# Designing a minibinder against ribonuclease VapC

The target is ribonuclease VapC from Pseudomonadota.

Target sequence: MQTQYLLDTNICIYISKHQPENVRQHFEKHLPSRNILISVVTLGELRFGAEKSQSKEKALKVIDEFTSMIQVAELDEDVADHYAQIRQALSSQGQIIGSNDLWLAAHARANNWVMVTNNEKEFLRVDGLRVENWVSTPL

Starting binder sequence: SLSPKDRRRIAASEPYIAGRVREWIASGEFDLPASRDPLEDFLAKARRLARSRGWSEEQFEAWLPVMTRAFYRVLEEEARRQ

The predicted pose of the binder on its target:
Amino acid sequence: MQTQYLLDTNICIYISKHQPENVRQHFEKHLPSRNILISVVTLGELRFGAEKSQSKEKALKVIDEFTSMIQVAELDEDVADHYAQIRQALSSQGQIIGSNDLWLAAHARANNWVMVTNNEKEFLRVDGLRVENWVSTPL
Amino acid sequence: SLSPKDRRRIAASEPYIAGRVREWIASGEFDLPASRDPLEDFLAKARRLARSRGWSEEQFEAWLPVMTRAFYRVLEEEARRQ
């Protein structure tokens, strides 16, 4: 089956700005394959950023244009199971991951998607999660 | 082959592509005043880029309408700046 890529908030911002070059190249490579997604959690974070902006309507337009190019994935019960398992595993090791990053890790692992982030150290703690960094990895 | 949803996603890329066209003009990679056939020159450059990204010919052909619209959108913007 075709590999699916789940983007975090920072990667989405980089794509909307067409830089850095590595992120742009990875995005453009995968764009025609229709295998790029964001979680509804990431959509919420993007919209929150727009709510805080001095130019809210302009920021929302940019977000809408971006999200119209890709898929927005909803959370389901299978993701909740992965969330609980990951949270317990990290907690048992005395490790803390941000609440939204925990949801993203669960969302990606539940569906065997690749988590795309520039914060790979945090996500690499999650067992069974595939992680790529489009900022540091050349095409 | 392409679902209606997939066609909408392709069409929704017009602003992104227009941004890339503006970048090419600003960087000098595409010299609009010197071009005899600006659309053909743009599409030739876009095809070379798509191949370097691993796009198939079928994928590129599906994107031709949105690339054409994005290009003319930028041409209209450039004309208004004068």
């Amino acid at each position: 089956m075709q590999t699916q890529y789940l983007l975090d908030t920072n990667i989405c911002i980089y794509i909307s700005k067409h830089q850095p070059e590595n992120v742009r190249q990875h995005f453009e490579k995968h764009l025609p394959s229709r295998n790029i997604l964001i979680s509804v959690v990431t959509l919420g974070e993007l919209r929150f950023g727009a709510e805080k902006s001095q130019s809210k309507e302009k920021a929302l337009k940019v977000i809408d244009e971006f999200t119209s190019m890709i898929q927005v994935a909803e959370l389901d019960e299978d993701v909740a199971d992965h969330y609980a398992q990951i949270r317990q595993a990290l907690s048992s090791q005395g490790q803390i991951i941000g609440s939204n990053d925990l949801w993203l890790a669960a969302h990606a692992r539940a569906n065997n998607w690749v988590m795309v982030t520039n914060n790979e150290k945090e996500f690499l703690r999650v067992d069974g999660l595939r992680v790529e960094n489009w900022v540091s990895t050349p095409l | 082959s392409l679902s209606p949803k997939d066609r909408r996603r392709i069409a929704a890329s017009e602003p992104y592509i227009a941004g890339r066209v503006r970048e090419w003009i600003a960087s000098g990679e595409f010299d609009l005043p010197a071009s005899r056939d600006p659309l053909e020159d743009f599409l030739a450059k876009a095809r070379r880029l798509a191949r370097s990204r691993g796009w198939s010919e079928e994928q590129f052909e599906a994107w031709l309408p949105v690339m054409t619209r994005a290009f003319y959108r930028v041409l209209e913007e450039e004309a208004r700046r004068q």

All structures and binding outcomes here are computed predictions, and none has been measured in an experiment.

## The helices facing target Arg24 and Pro32

Round 1 changes the binder by Arg9Asn in helix 1 and Arg53Leu in helix 2. The pair is expected to enhance affinity and becomes the template, the best design so far, on which the next changes are made. Arg9 lay against target Met69, Ile70 and Gln71, whereas Asn9 hydrogen-bonds to target Arg34 and the Ser68 backbone. Leu53 still rests on target Gln25, Glu28 and Lys29, giving up a salt bridge to Glu28 but removing a positive charge beside Arg24. Either change could account for the gain.

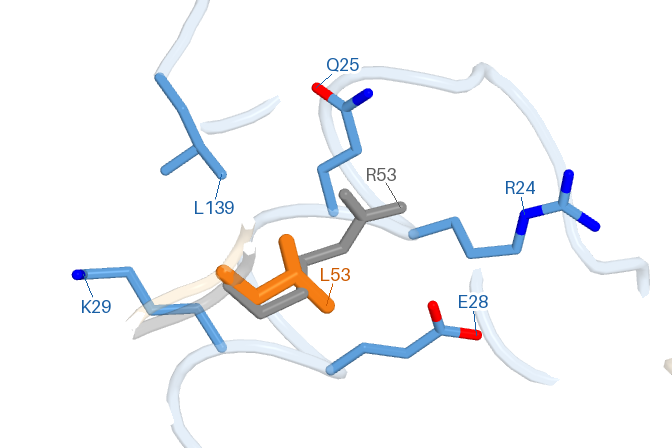
Arg53Leu beside target Arg24, Gln25, Glu28 and Lys29, with the old side chain gray, the new one orange and target residues blue. Only one of the repeated predictions is pictured each time, with dashes for its possible hydrogen bonds; the text counts only contacts that most of the models share.

Round 2 combines Gly19Leu in helix 1 with Gln59Met in helix 3, and the calculation strongly disfavors it. In the template, Gly19 grazes target His18 and Gln59 leans on target Pro32. The variant cannot be placed reliably, so crowding by the leucine is only a guess.

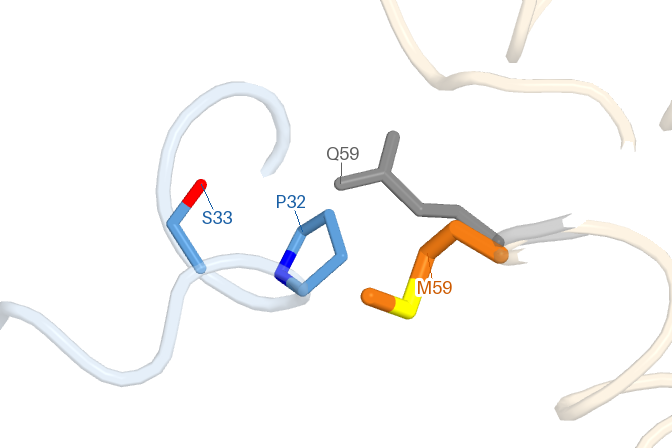
Gln59Met near target Pro32 and Ser33.

In round 3, Glu23Asp in helix 1 is expected to enhance affinity, and it joins the template. Glu23 formed a salt bridge with target Arg24, while Asp23 touches and hydrogen-bonds to target His18. Binder Trp63 also gains contact with target Pro32. Since the charge is unchanged, the shorter reach probably suits this spot.

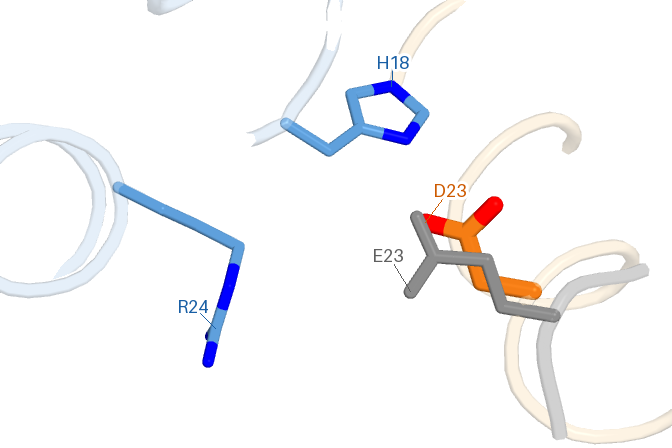
Glu23Asp with target His18 and Arg24.

## Helix 1 along target Glu65 and Ser68

Round 4 makes Pro15Arg and Arg20Asn, which together are expected to reduce affinity sharply. Arg15 turns proline's contact with target Glu65 into a salt bridge. Asn20 hydrogen-bonds to target His18 and Glu28 but lacks arginine's salt bridge to Glu28. Binder Asp6 and Asn9 stop packing against target Arg34, and binder Ser13 leaves target Met69, suggesting that the helix sits less snugly despite the new charge pair.

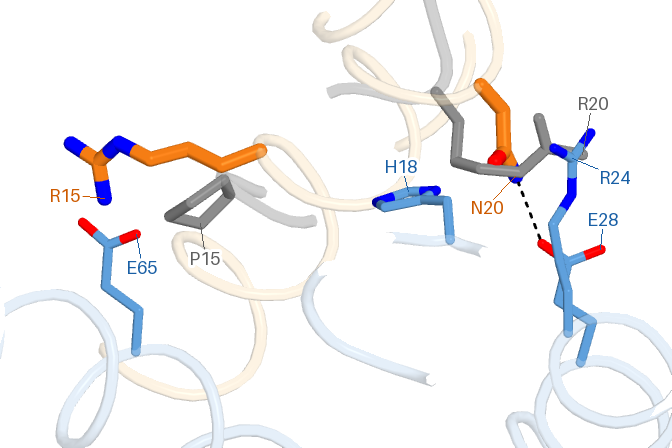
Arg20Asn and Pro15Arg with target His18, Arg24, Glu28 and Glu65.

Lys5Asn and Ala12Asp, in round 5, are disfavored by the calculation. Asn5 loses lysine's faint contact with target Gln71. Asp12 sits against target Ser68 as alanine did, but binder Asn9 loses its hydrogen bond to that residue's backbone. A charged group may fit poorly here, though the changes are not separated.

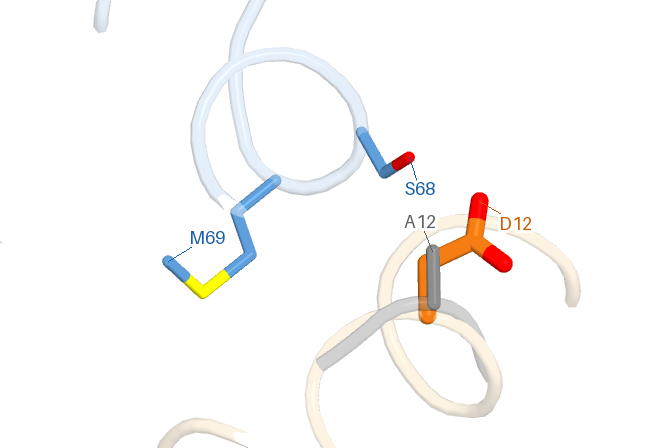
Ala12Asp beside target Ser68 and Met69.

## Around target Arg34 and Met69

Round 6 pairs Asn9Arg with Trp55Tyr in a binder loop, and is expected to reduce affinity greatly. The template's Asn9 bonds to target Arg34 and Ser68, while its Trp55 covers target Pro32 and hydrogen-bonds to the Glu28 backbone. No dependable structure emerges for the variant. The starting design accommodated Arg9, which casts suspicion on Tyr55 without isolating it.

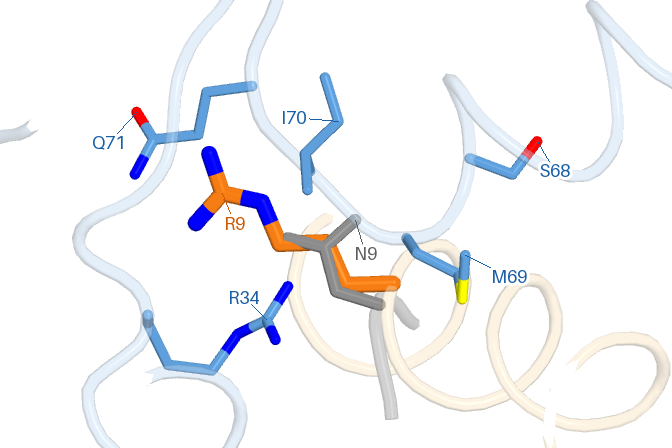
Asn9Arg, laid onto the template's pose, near target Arg34, Ser68, Met69 and Gln71.

Round 7 tries Asn9Phe with Arg20Gln, a combination heavily disfavored by the calculation. Phenylalanine cannot make asparagine's side-chain hydrogen bonds, and glutamine cannot form the salt bridge to target Glu28. Both losses may matter, but the binder's position is too uncertain to tell.

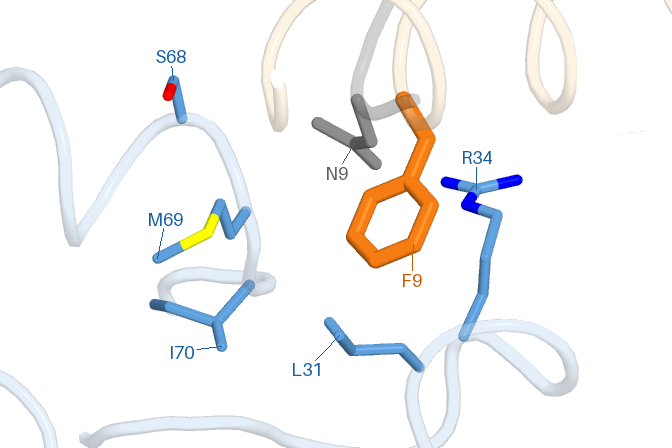
Asn9Phe among target Leu31, Arg34, Ser68 and Met69.

With Asn9Trp and the helix 3 change Trp63His, round 8 is expected to leave affinity about the same, so the template stays. Trp9 trades hydrogen bonds for broad contact with target Arg34, Met69, Ile70 and Gln71. The smaller His63 keeps target Pro32 but loses Leu31. Binder Tyr16, Arg20 and Asp23 shift from packing on target His18 to polar contacts with Glu21 and Arg24. Gains and losses may cancel.

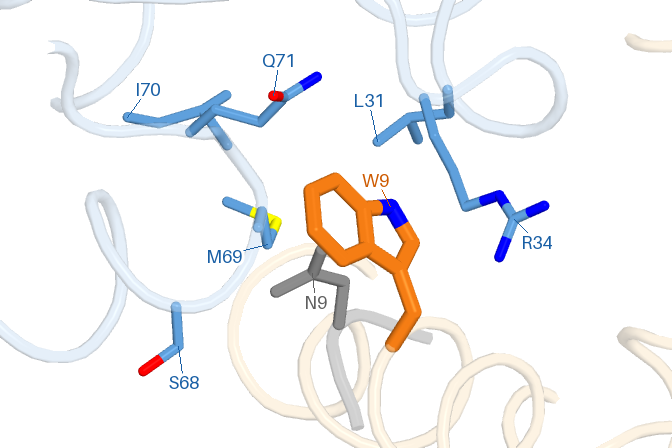
Asn9Trp with target Arg34, Met69, Ile70 and Gln71.

Round 9 changes only Ala12Val and is expected to reduce affinity substantially. Valine still touches target Ser68, but binder Asp6 loses its packing and salt bridge with target Arg34, and binder Asn9 loses its bond to the target Ser68 backbone. That bond also vanished with Asp12, so larger side chains may prop this end of the helix away from the target.

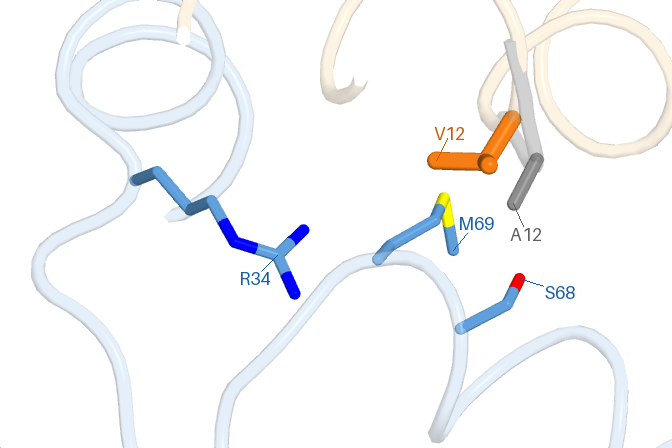
Ala12Val with target Arg34, Ser68 and Met69.

## The surface around target Glu28

Ser13Ile and Arg20Trp make up round 10, which the calculation strongly disfavors. Small Ser13 lay against target Met69, and Arg20 paired with target Glu28. Added bulk and lost charge are plausible causes, but there is no trustworthy pose to check.

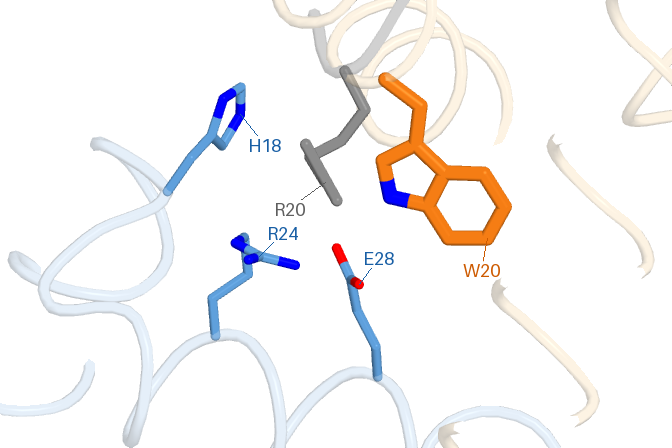
Arg20Trp, superimposed on the template's pose, near target His18, Arg24 and Glu28.

Round 11 introduces Leu53Arg and Gln59Arg, and a large reduction in affinity is expected. Leu53 contacted target Glu28 and Lys29, and Gln59 contacted target Pro32. The arginines' contacts cannot be assigned with confidence, although extra positive charge near target Arg24 and Lys29 may be unwelcome.

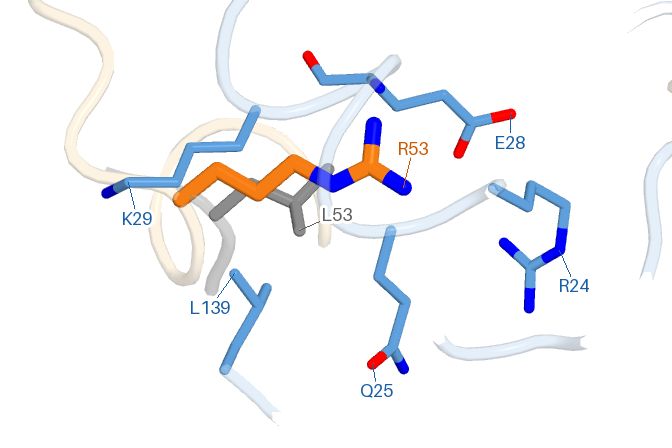
Leu53Arg, laid onto the template's pose, beside target Arg24, Gln25, Glu28 and Lys29.

In round 12, Tyr16Phe in helix 1 is strongly disfavored by the calculation. The ring still meets target His18, Phe27, Glu28 and Met69, and the residue adds contact with Ile15 and a backbone hydrogen bond to His18. Without the hydroxyl, however, the bond to target Glu28 disappears. Binder Asn9 also loses its hydrogen bonds, and binder Arg20 leaves target His18. The hydroxyl seems to help align the whole helix.

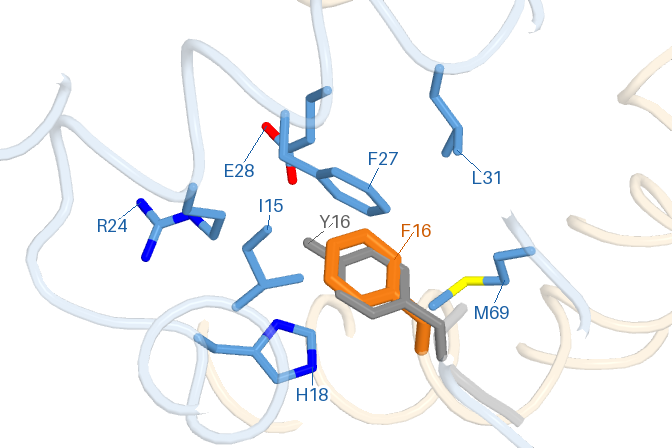
Tyr16Phe among target Ile15, His18, Phe27, Glu28 and Met69.

## The target backbone and its charged neighbors

Round 13 brings Asn9His and the loop change Phe30Leu. The calculation favors the pair, and both enter the template. In place of asparagine's bonds to target Arg34 and Ser68, His9 hydrogen-bonds to the backbones of target Leu31 and Met69 and nestles against those residues and Arg34. Binder Tyr16 and Asp23 gain polar contacts with target Arg24, and binder Arg20 pairs with target Glu21, while some packing on target His18 and Arg34 is lost. Position 30 has no lasting target contact before or after, so histidine is the likelier contributor, but an indirect effect of Leu30 cannot be excluded.

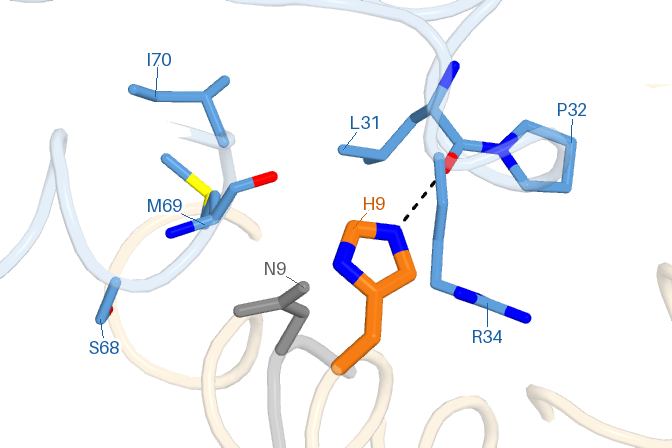
Asn9His with target Leu31, Arg34, Ser68 and Met69.

Leu53Ser and Trp55Phe, in round 14, are expected to reduce affinity greatly. Serine offers less surface to target Gln25, Glu28 and Lys29, and phenylalanine lacks the ring NH that tryptophan can donate to the target Glu28 backbone. With no reliable placement for the variant, both explanations remain inferences.

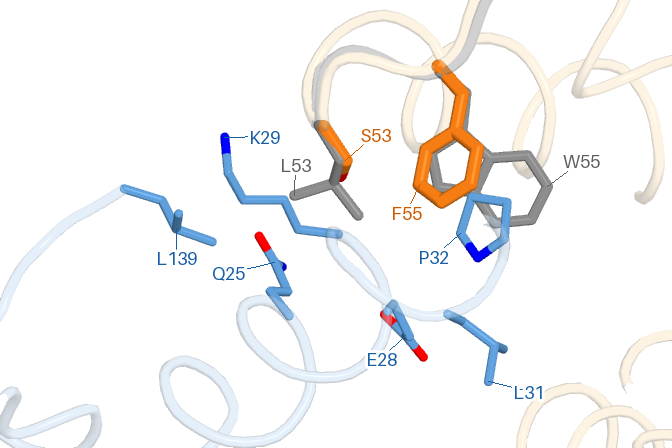
Trp55Phe and Leu53Ser near target Gln25, Glu28, Lys29 and Pro32.

Round 15 makes Lys5Glu, which is neither favored nor disfavored, and the template keeps lysine. Both side chains merely brush target Arg34, which may be why reversing the charge matters so little.

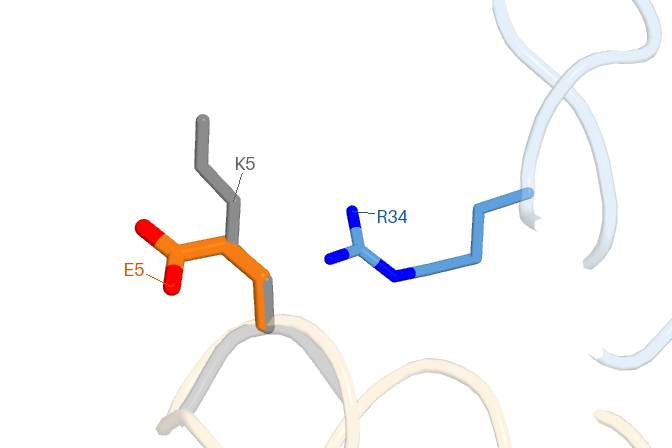
Lys5Glu beside target Arg34.

Round 16 makes Arg20Glu and is expected to reduce affinity sharply. Although close to the like charge of target Arg24, Arg20 forms salt bridges with target Glu21 and Glu28. The variant has no credible pose, but glutamate would presumably repel both acids.

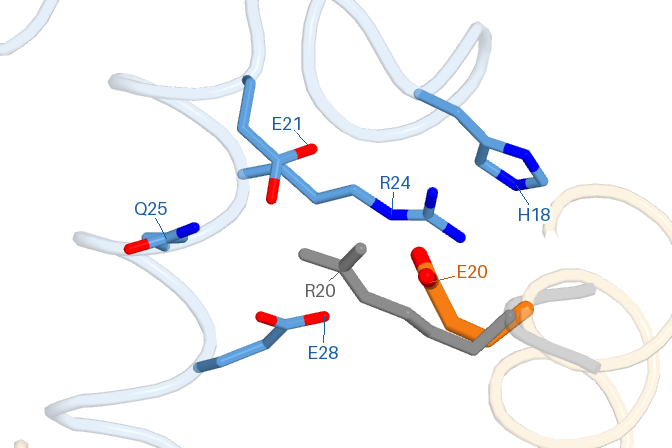
Arg20Glu, superimposed on the template's pose, with target Glu21, Arg24 and Glu28.

## The whole interface

The best design is the template from round 13. It differs from the start by Arg9His, Glu23Asp, Phe30Leu and Arg53Leu, has a confidently predicted interface, and is expected to have much higher affinity.

Final binder sequence: SLSPKDRRHIAASEPYIAGRVRDWIASGELDLPASRDPLEDFLAKARRLARSLGWSEEQFEAWLPVMTRAFYRVLEEEARRQ

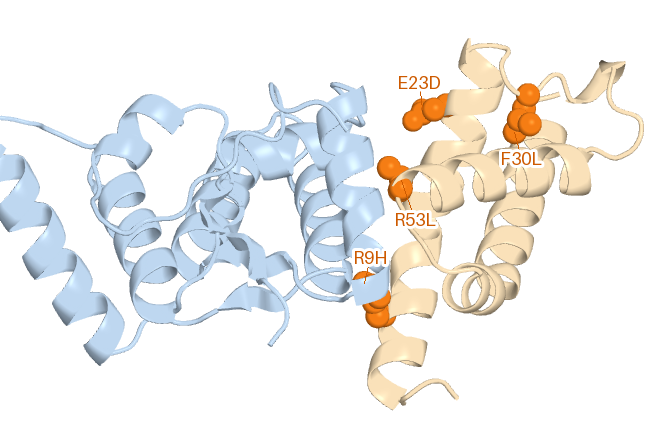
The final complex, with the target pale blue, the binder pale orange and side chains that differ from the start as orange spheres.

Along binder helix 1, the predictions favor tyrosine at 16, whose hydroxyl reaches target Arg24 and Glu28, and arginine at 20, pairing with target Glu21 and Glu28. They prefer a small alanine at 12 against target Ser68 and a short acid at 23 beside target His18 and Arg24. At binder position 9, the best design uses histidine, which combines packing with hydrogen bonds to the target backbone.

Beyond that helix, the favored designs set a neutral, hydrophobic Leu53 on target Gln25, Glu28 and Lys29, and gather Trp55, Gln59 and Trp63 around target Pro32, though these positions are tested only in paired changes. The predictions argue most directly against enlarging binder Ala12, removing the Tyr16 hydroxyl or reversing the charge of Arg20. More tentatively, they discourage bulk at binder positions 13 and 19, arginine at 53 and 59, and replacing Trp55.